# Lecture notes: designing a minibinder against a DUF2769 domain-containing protein

The target is a DUF2769 domain-containing protein from Planctomycetota.

Target sequence: MDITEEHERQIREIMRGMQCPKDFECYKSGFENLCEVRIICDGKLVKCLDENGEICEFGFTFGSGRFCKCSLRKYIAENFKL

Starting binder, a 77-residue minibinder: SPPSPEEIAYYKGKVAQAKEVRDMLIEQLKENPSEKAISEKNEIRDIFRDFAEEIKDKMPESAKKIFKIVEELEAQN

Structures and outcomes alike in these notes were computed, and no binding was measured.

## F48H and F51H

The first candidate carried two swaps in helix 2 of the binder, F48H and F51H, and the modelled interface deteriorated clearly, so the starting design remained the working design. Both phenylalanines had packed against the target's Phe62. Both histidines still touched it, and His51 also reached the target's Gly63, while the binder's Ile44 picked up a contact with the target's Leu45. Contact was therefore kept, even slightly extended, yet the prediction was poorer. A likely reason is polarity: histidine is aromatic but less greasy than phenylalanine, and so a weaker partner for Phe62. The two swaps came together, so neither can be blamed alone.

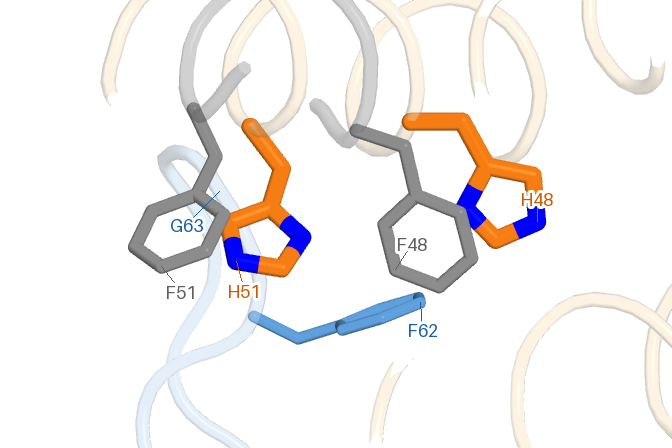
Binder swaps F48H and F51H beside the target's Phe62 and Gly63, with the old side chains in gray, the new ones in orange and the target's residues in blue. The close-ups each come from a single predicted structure, whose polar contacts are dashed; the text follows the consensus of the predictions, so the two can differ.

## K14R, E31I and F48N

The next candidate combined K14R and E31I in helix 1 with F48N in helix 2. It was predicted to be strongly deleterious, and the working design did not change. Lys14 had used its side chain to hydrogen-bond to the backbone of the target's Thr61 while lying against Phe62. Glu31 had only grazed the target's Lys44, and Phe48 had packed on Phe62. With all three replaced, the model no longer placed the binder reliably, so there are no new contacts to read. Asparagine is small and polar, which probably made it a poor stand-in for Phe48, but the share of each swap is unknown.

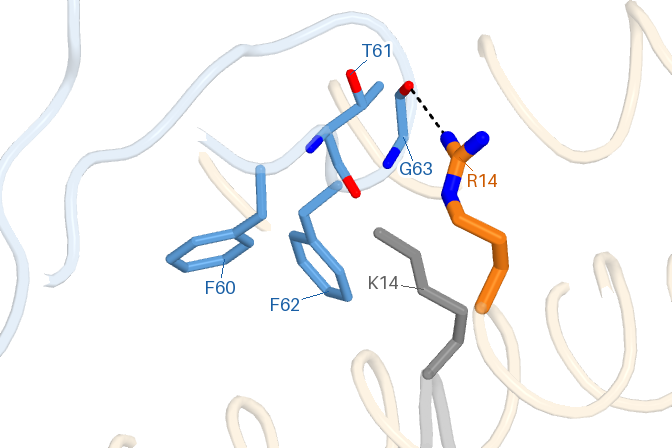
Binder swap K14R near the target's Phe60, Thr61, Phe62 and Gly63.

## K36L and F48V

Here K36L and F48V, both in helix 2, were tried together, and the candidate came out far behind in the prediction. The working design stayed as it was. Lys36 had made only marginal contact with the target's Ile39, whereas Phe48 had packed on Phe62. The binder's placement again became uncertain, leaving the fate of both contacts open. Valine is hydrophobic like phenylalanine but much smaller and without a ring, so it may have covered too little of Phe62. That remains an inference, since K36L was present too.

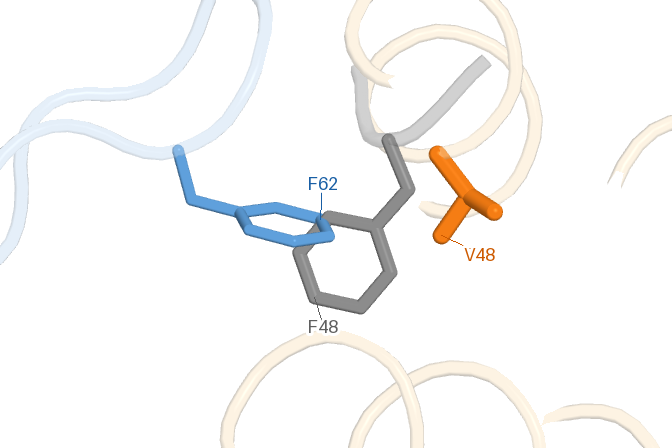
Binder swap F48V facing the target's Phe62.

## E43D, F51I and E54Q

Three helix 2 swaps made up this candidate: E43D, F51I and E54Q. A large predicted loss followed, and the working design was retained. Glu43 had formed salt bridges with two basic target residues, Arg38 and Lys47. Phe51 had packed on Phe62, and Glu54 had sat at the very edge of the contact area, near Gly63. No dependable arrangement emerged for the new side chains. Aspartate keeps the negative charge of glutamate on a shorter side chain, so it may have struggled to serve both basic partners. The loss of the ring at position 51 could equally have mattered, and the trial cannot separate them.

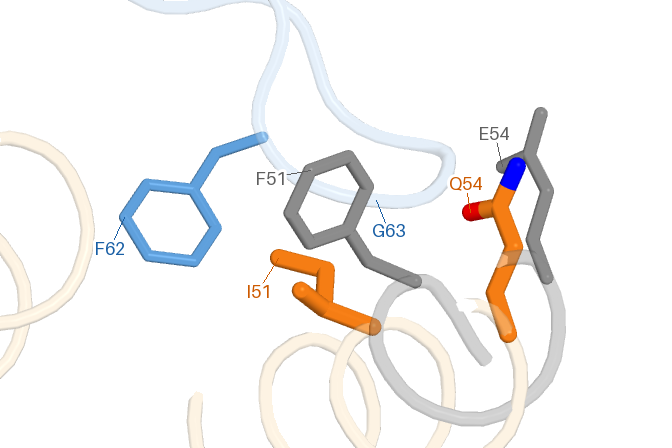
Binder swaps F51I and E54Q near the target's Phe62 and Gly63.

## F48L, F51L and E54Y

This candidate replaced both helix 2 phenylalanines with leucine, F48L and F51L, and added E54Y. The predicted effect was strongly negative, so nothing was carried forward. Phe48 and Phe51 had both rested on the target's Phe62, and Glu54 had been peripheral, close to Gly63. The model gave no trustworthy placement for the replacements. Leucine is about as greasy as phenylalanine but has no aromatic ring, which hints that hydrophobicity alone may not satisfy Phe62. The added tyrosine at position 54 keeps that reading tentative.

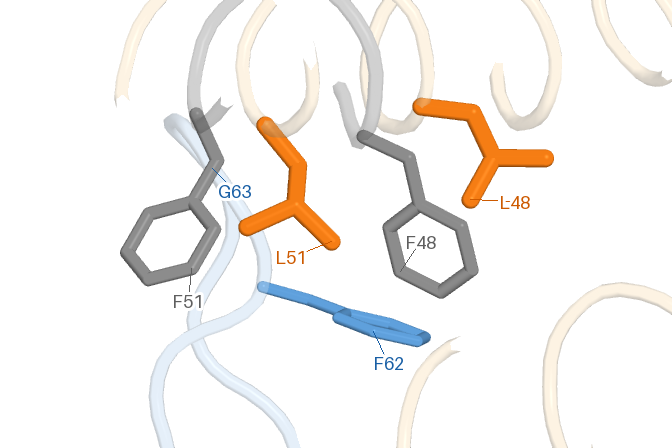
Binder swaps F48L and F51L near the target's Phe62 and Gly63.

## Q17R, E40R and F51D

Q17R in helix 1 was joined by E40R and F51D in helix 2. The modelled interface deteriorated severely, and the working design was kept. Gln17 had packed on the target's Phe60 and Phe62. Glu40 had packed on Ile40 and used its side chain to hydrogen-bond to the backbone of Cys41, and Phe51 had packed on Phe62. All three positions thus changed character at once, and the binder could no longer be placed with confidence. The plainest suspect is F51D, which would set a negative charge where a greasy ring had met another ring, though the two arginines may have contributed.

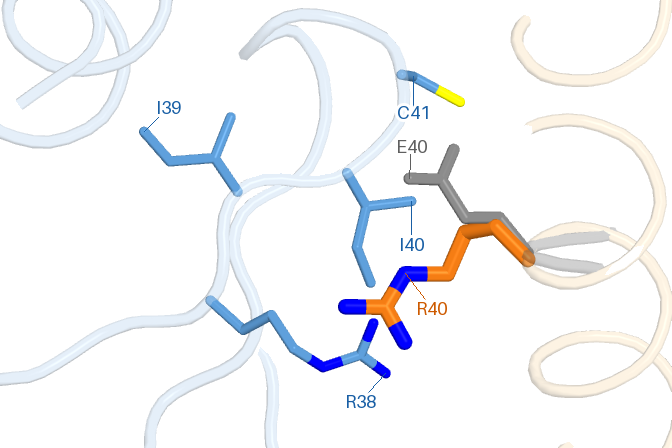
Binder swap E40R laid onto the earlier design's pose, near the target's Arg38, Ile39, Ile40 and Cys41.

## E43I and F51M

With E43I and F51M together in helix 2, the candidate was predicted to be far worse than the working design, which therefore stood. Glu43 had been the salt-bridge partner of the target's Arg38 and Lys47, and Phe51 had packed on Phe62. No reliable new contacts could be assigned. Isoleucine carries no charge, so it could not have replaced those salt bridges, and that probably weighed on the result. Methionine is hydrophobic but not aromatic, and its separate effect was not isolated.

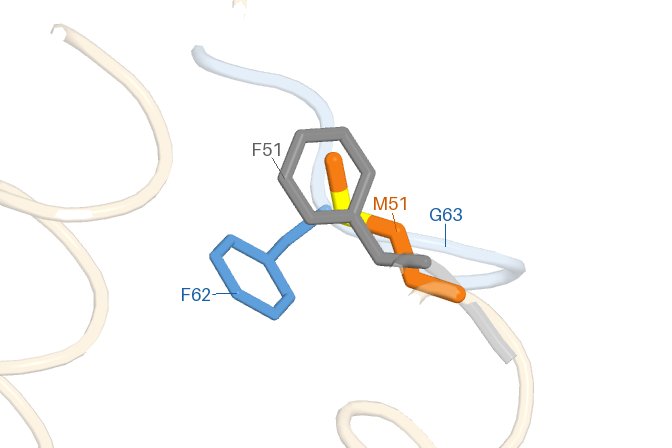
Binder swap F51M near the target's Phe62 and Gly63.

## A18E, E40A and F48V

This candidate paired A18E in helix 1 with E40A and F48V in helix 2, and it fell far behind in the prediction. The working design was unchanged. Ala18, a small residue, had lain against the target's Phe62, as had Phe48. Glu40 had packed on Ile40 and held the backbone of Cys41 through a hydrogen bond. The predicted placement was too uncertain to show what replaced these contacts. Alanine's side chain cannot form a hydrogen bond, so E40A would have given up the link to Cys41. How much that counted beside the other two swaps is unclear.

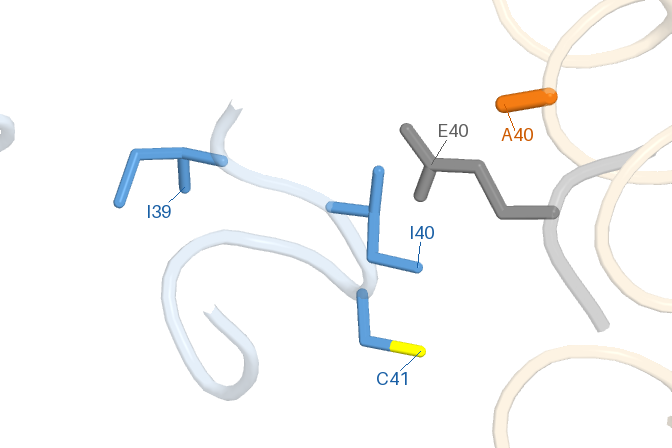
Binder swap E40A near the target's Ile39, Ile40 and Cys41.

## E40Q, I47V and E54G

Three more helix 2 swaps, E40Q, I47V and E54G, were predicted to be heavily deleterious in combination, and the working design held its place. Glu40 had made its hydrogen bond to the backbone of Cys41 and packed on Ile40. Ile47 had packed on the target's Phe62 and Gly65, while Glu54 had stayed peripheral near Gly63. Once again the model did not settle on a believable placement. The swaps at 40 and 47 look mild: glutamine can still hydrogen-bond, and valine is still hydrophobic. The old contacts do not readily explain so large a loss.

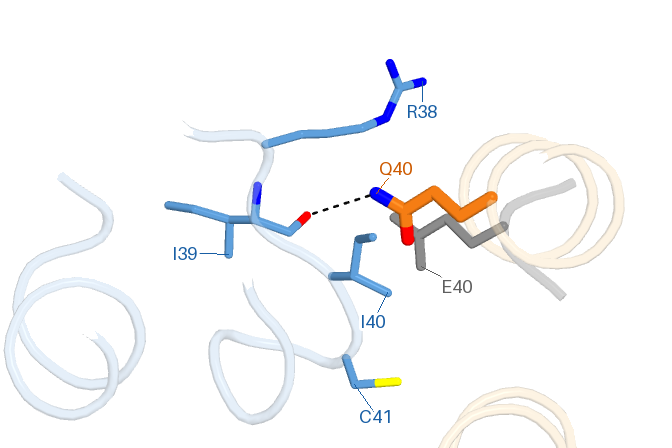
Binder swap E40Q near the target's Arg38, Ile39, Ile40 and Cys41.

## Q17E, Q28Y and R49K

Q17E and Q28Y in helix 1 were combined with R49K in helix 2, and the modelled interface improved clearly. All three swaps were carried forward in a new working design. Gln28 had touched only the target's Cys41. Tyr28 packed on Cys41, Asp42 and Lys44 and hydrogen-bonded to Asp42. Glu17 kept the packing on Phe60 and Phe62 and added a salt bridge with the target's Lys69. Position 49 had no steady target contact before or after. Nearby, Glu40 now also packed on Cys41, Ile44 on Leu45 and Ile47 on Phe67, while Leu25 let go of Cys41. Tyrosine's larger, aromatic side chain with its polar hydroxyl plausibly explains the wider contact at position 28, but the gain belongs to the set.

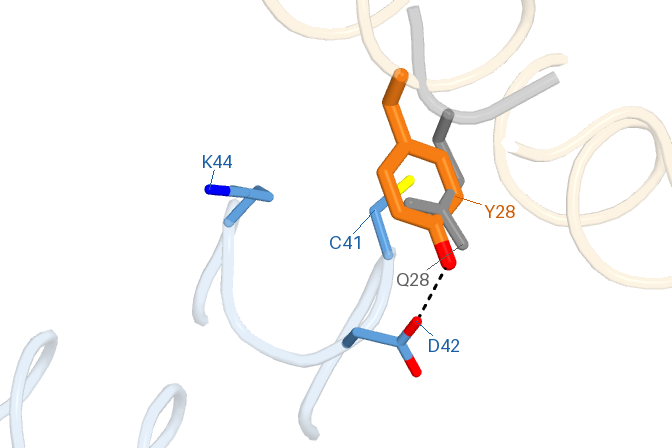
Binder swap Q28Y near the target's Cys41, Asp42 and Lys44.

## N32M, E43D and F48S

Built on the new working design, this candidate carried N32M in a loop and E43D and F48S in helix 2. It suffered a large predicted loss and was not kept. Asn32 had made slight contact with the target's Asp42, Glu43 had bridged Arg38 and Lys47, and Phe48 had packed on Phe62. The binder's position could not be predicted with confidence. Serine is small and polar, so it probably could not replace the broad greasy surface of Phe48. The shortened acid at position 43 may also have done harm.

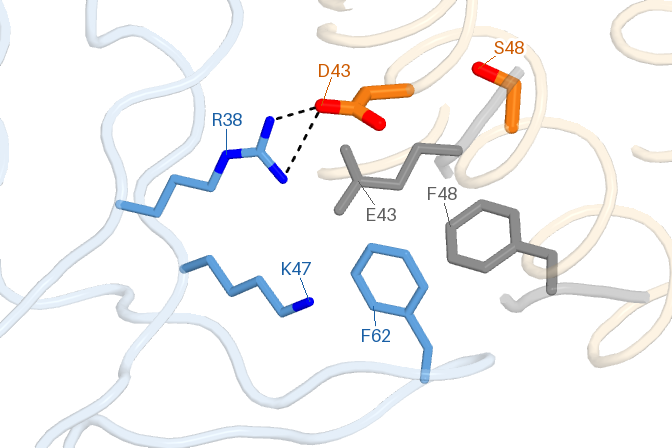
Binder swaps E43D and F48S near the target's Arg38, Lys47 and Phe62.

## V21I and F51Y

V21I in helix 1 and F51Y in helix 2 came out plainly ahead in the prediction, and both entered the working design. The contacts hardly moved. Val21 had packed on the target's Leu45 and Phe60, and Ile21 did the same. Phe51 had packed on Phe62, and so did Tyr51. Isoleucine is slightly larger than valine and equally greasy, while tyrosine retains the aromatic ring, so both swaps suit the surfaces they face. The contacts alone do not show why the result was better, or which swap was responsible.

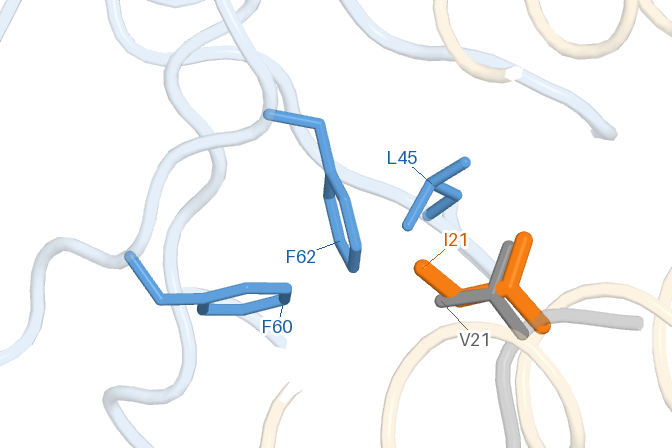
Binder swap V21I near the target's Leu45, Phe60 and Phe62.

## E43F and I44W

Two neighbouring helix 2 swaps, E43F and I44W, had a strongly negative predicted effect, and the working design was left alone. Glu43 had held its salt bridges with Arg38 and Lys47, and Ile44 had packed on the target's Leu45 and Phe67. No credible placement came out for the pair. Phenylalanine has no charge to offer the two basic residues, which likely hurt. Tryptophan is also much bulkier than isoleucine and may have fitted badly, but the two effects cannot be told apart.

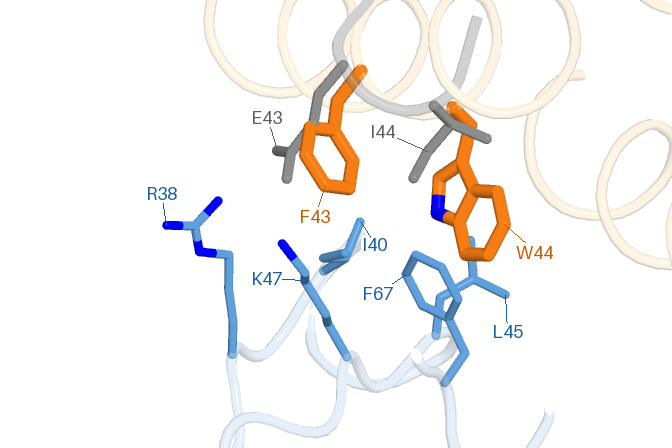
Binder swaps E43F and I44W near the target's Arg38, Ile40, Leu45, Lys47 and Phe67.

## K64E and Q76N

K64E and Q76N, both in helix 3, were predicted to be essentially neutral, and the working design was not updated. Neither Lys64 nor Gln76 had a steady contact with the target, and neither replacement gained one. Even the reversal of charge at position 64 made little difference, presumably because the site lies away from the target.

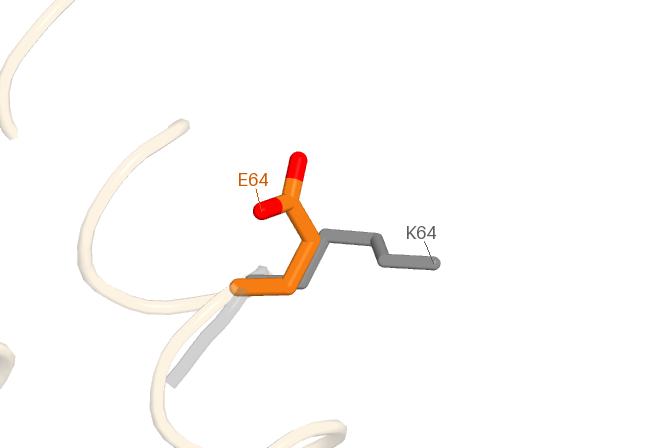
Binder swap K64E, with no target residue close enough to be drawn.

## I47S and F48D

The helix 2 pair I47S and F48D was predicted to be markedly deleterious, so the working design persisted. This time the new contacts could be read. Ile47 had packed on Phe62 and Gly65, but Ser47 touched only Phe62. Phe48 had packed on Phe62, and Asp48 had no steady target contact at all. The whole binder shifted: Lys14 lost its hydrogen bond to Thr61 and its packing on Phe62, and Glu17 left Phe62 while bridging to Lys69. Ile21 and Leu25 moved onto Phe62 instead. A charged aspartate is poorly suited to a greasy aromatic surface, which probably helped to dislodge the binder, with Ser47 perhaps adding to it.

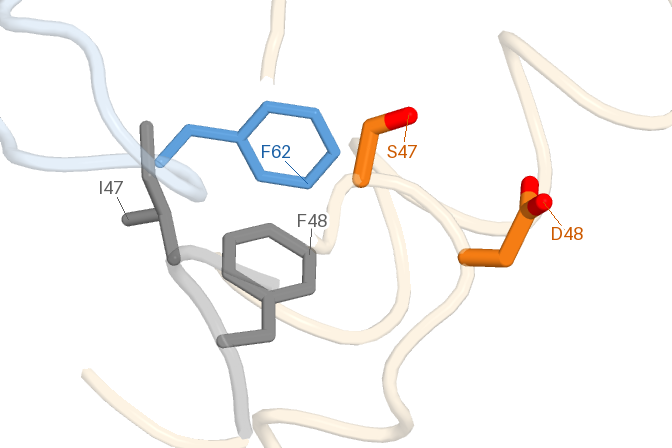
Binder swaps I47S and F48D near the target's Phe62, with the old binder laid onto the new pose.

## I8K, S39K and D46N

I8K in helix 1, with S39K and D46N in helix 2, left the prediction about level, and the working design was kept. None of the three original residues had a steady target contact, and none of the replacements made one. Added positive charge at positions 8 and 39 brought no visible benefit, probably because those side chains do not meet the target.

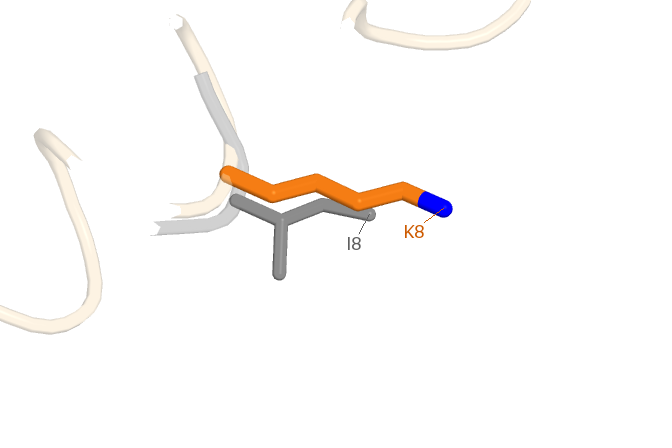
Binder swap I8K, with no target residue close enough to be drawn.

## The final design

The best design overall was the working design carrying Q17E, V21I, Q28Y, R49K and F51Y. It was predicted to be far better than the starting binder, with a confidently modelled interface.

Final binder: SPPSPEEIAYYKGKVAEAKEIRDMLIEYLKENPSEKAISEKNEIRDIFKDYAEEIKDKMPESAKKIFKIVEELEAQN

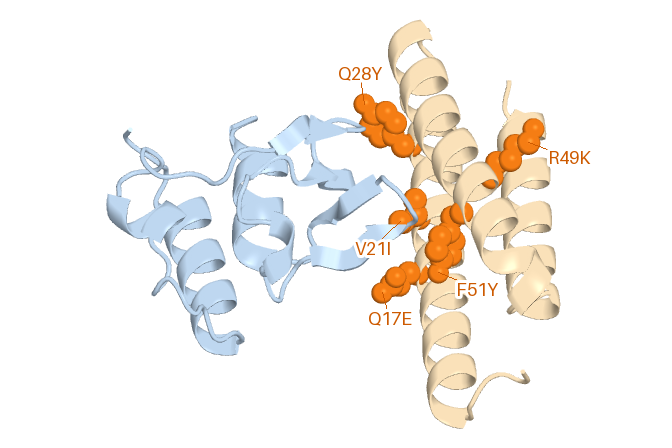
The whole final complex, with the target in pale blue, the binder in pale orange and the side chains that differ from the start as orange spheres.

## What this target wants from a binder

The predictions favor a two-helix face built around the target's Phe62. At binder positions 48 and 51, they favor large aromatic side chains. Phenylalanine stayed at 48, where histidine, asparagine, valine, leucine, serine and aspartate all appeared in losing sets. At 51, phenylalanine and tyrosine served well, while histidine, isoleucine, leucine, methionine and aspartate did not. Every one of those swaps had company, so the pattern is suggestive rather than proven.

Around this centre, greasy residues suit positions 21, 44 and 47, which face Leu45, Phe60, Phe62, Gly65 and Phe67. Small Ala18 fits against Phe62, and Lys14 adds a hydrogen bond to the backbone of Thr61.

Glutamate is favored at position 43, opposite Arg38 and Lys47; aspartate, isoleucine and phenylalanine all fell in losing combinations. Glutamate is also the safer choice at 40, where it bonds to the backbone of Cys41. Tyrosine at 28 looks useful beside Cys41 and Asp42. Glutamate at 17 is compatible with Phe60 and Phe62, but its salt bridge with Lys69 was absent from the final model and should not be relied on.

The predictions advise against placing small, polar or charged residues opposite Phe62 at positions 48 and 51, and against removing the acid at 43. Changes at 8, 39, 46, 64 and 76, away from the target, offered no predicted gain.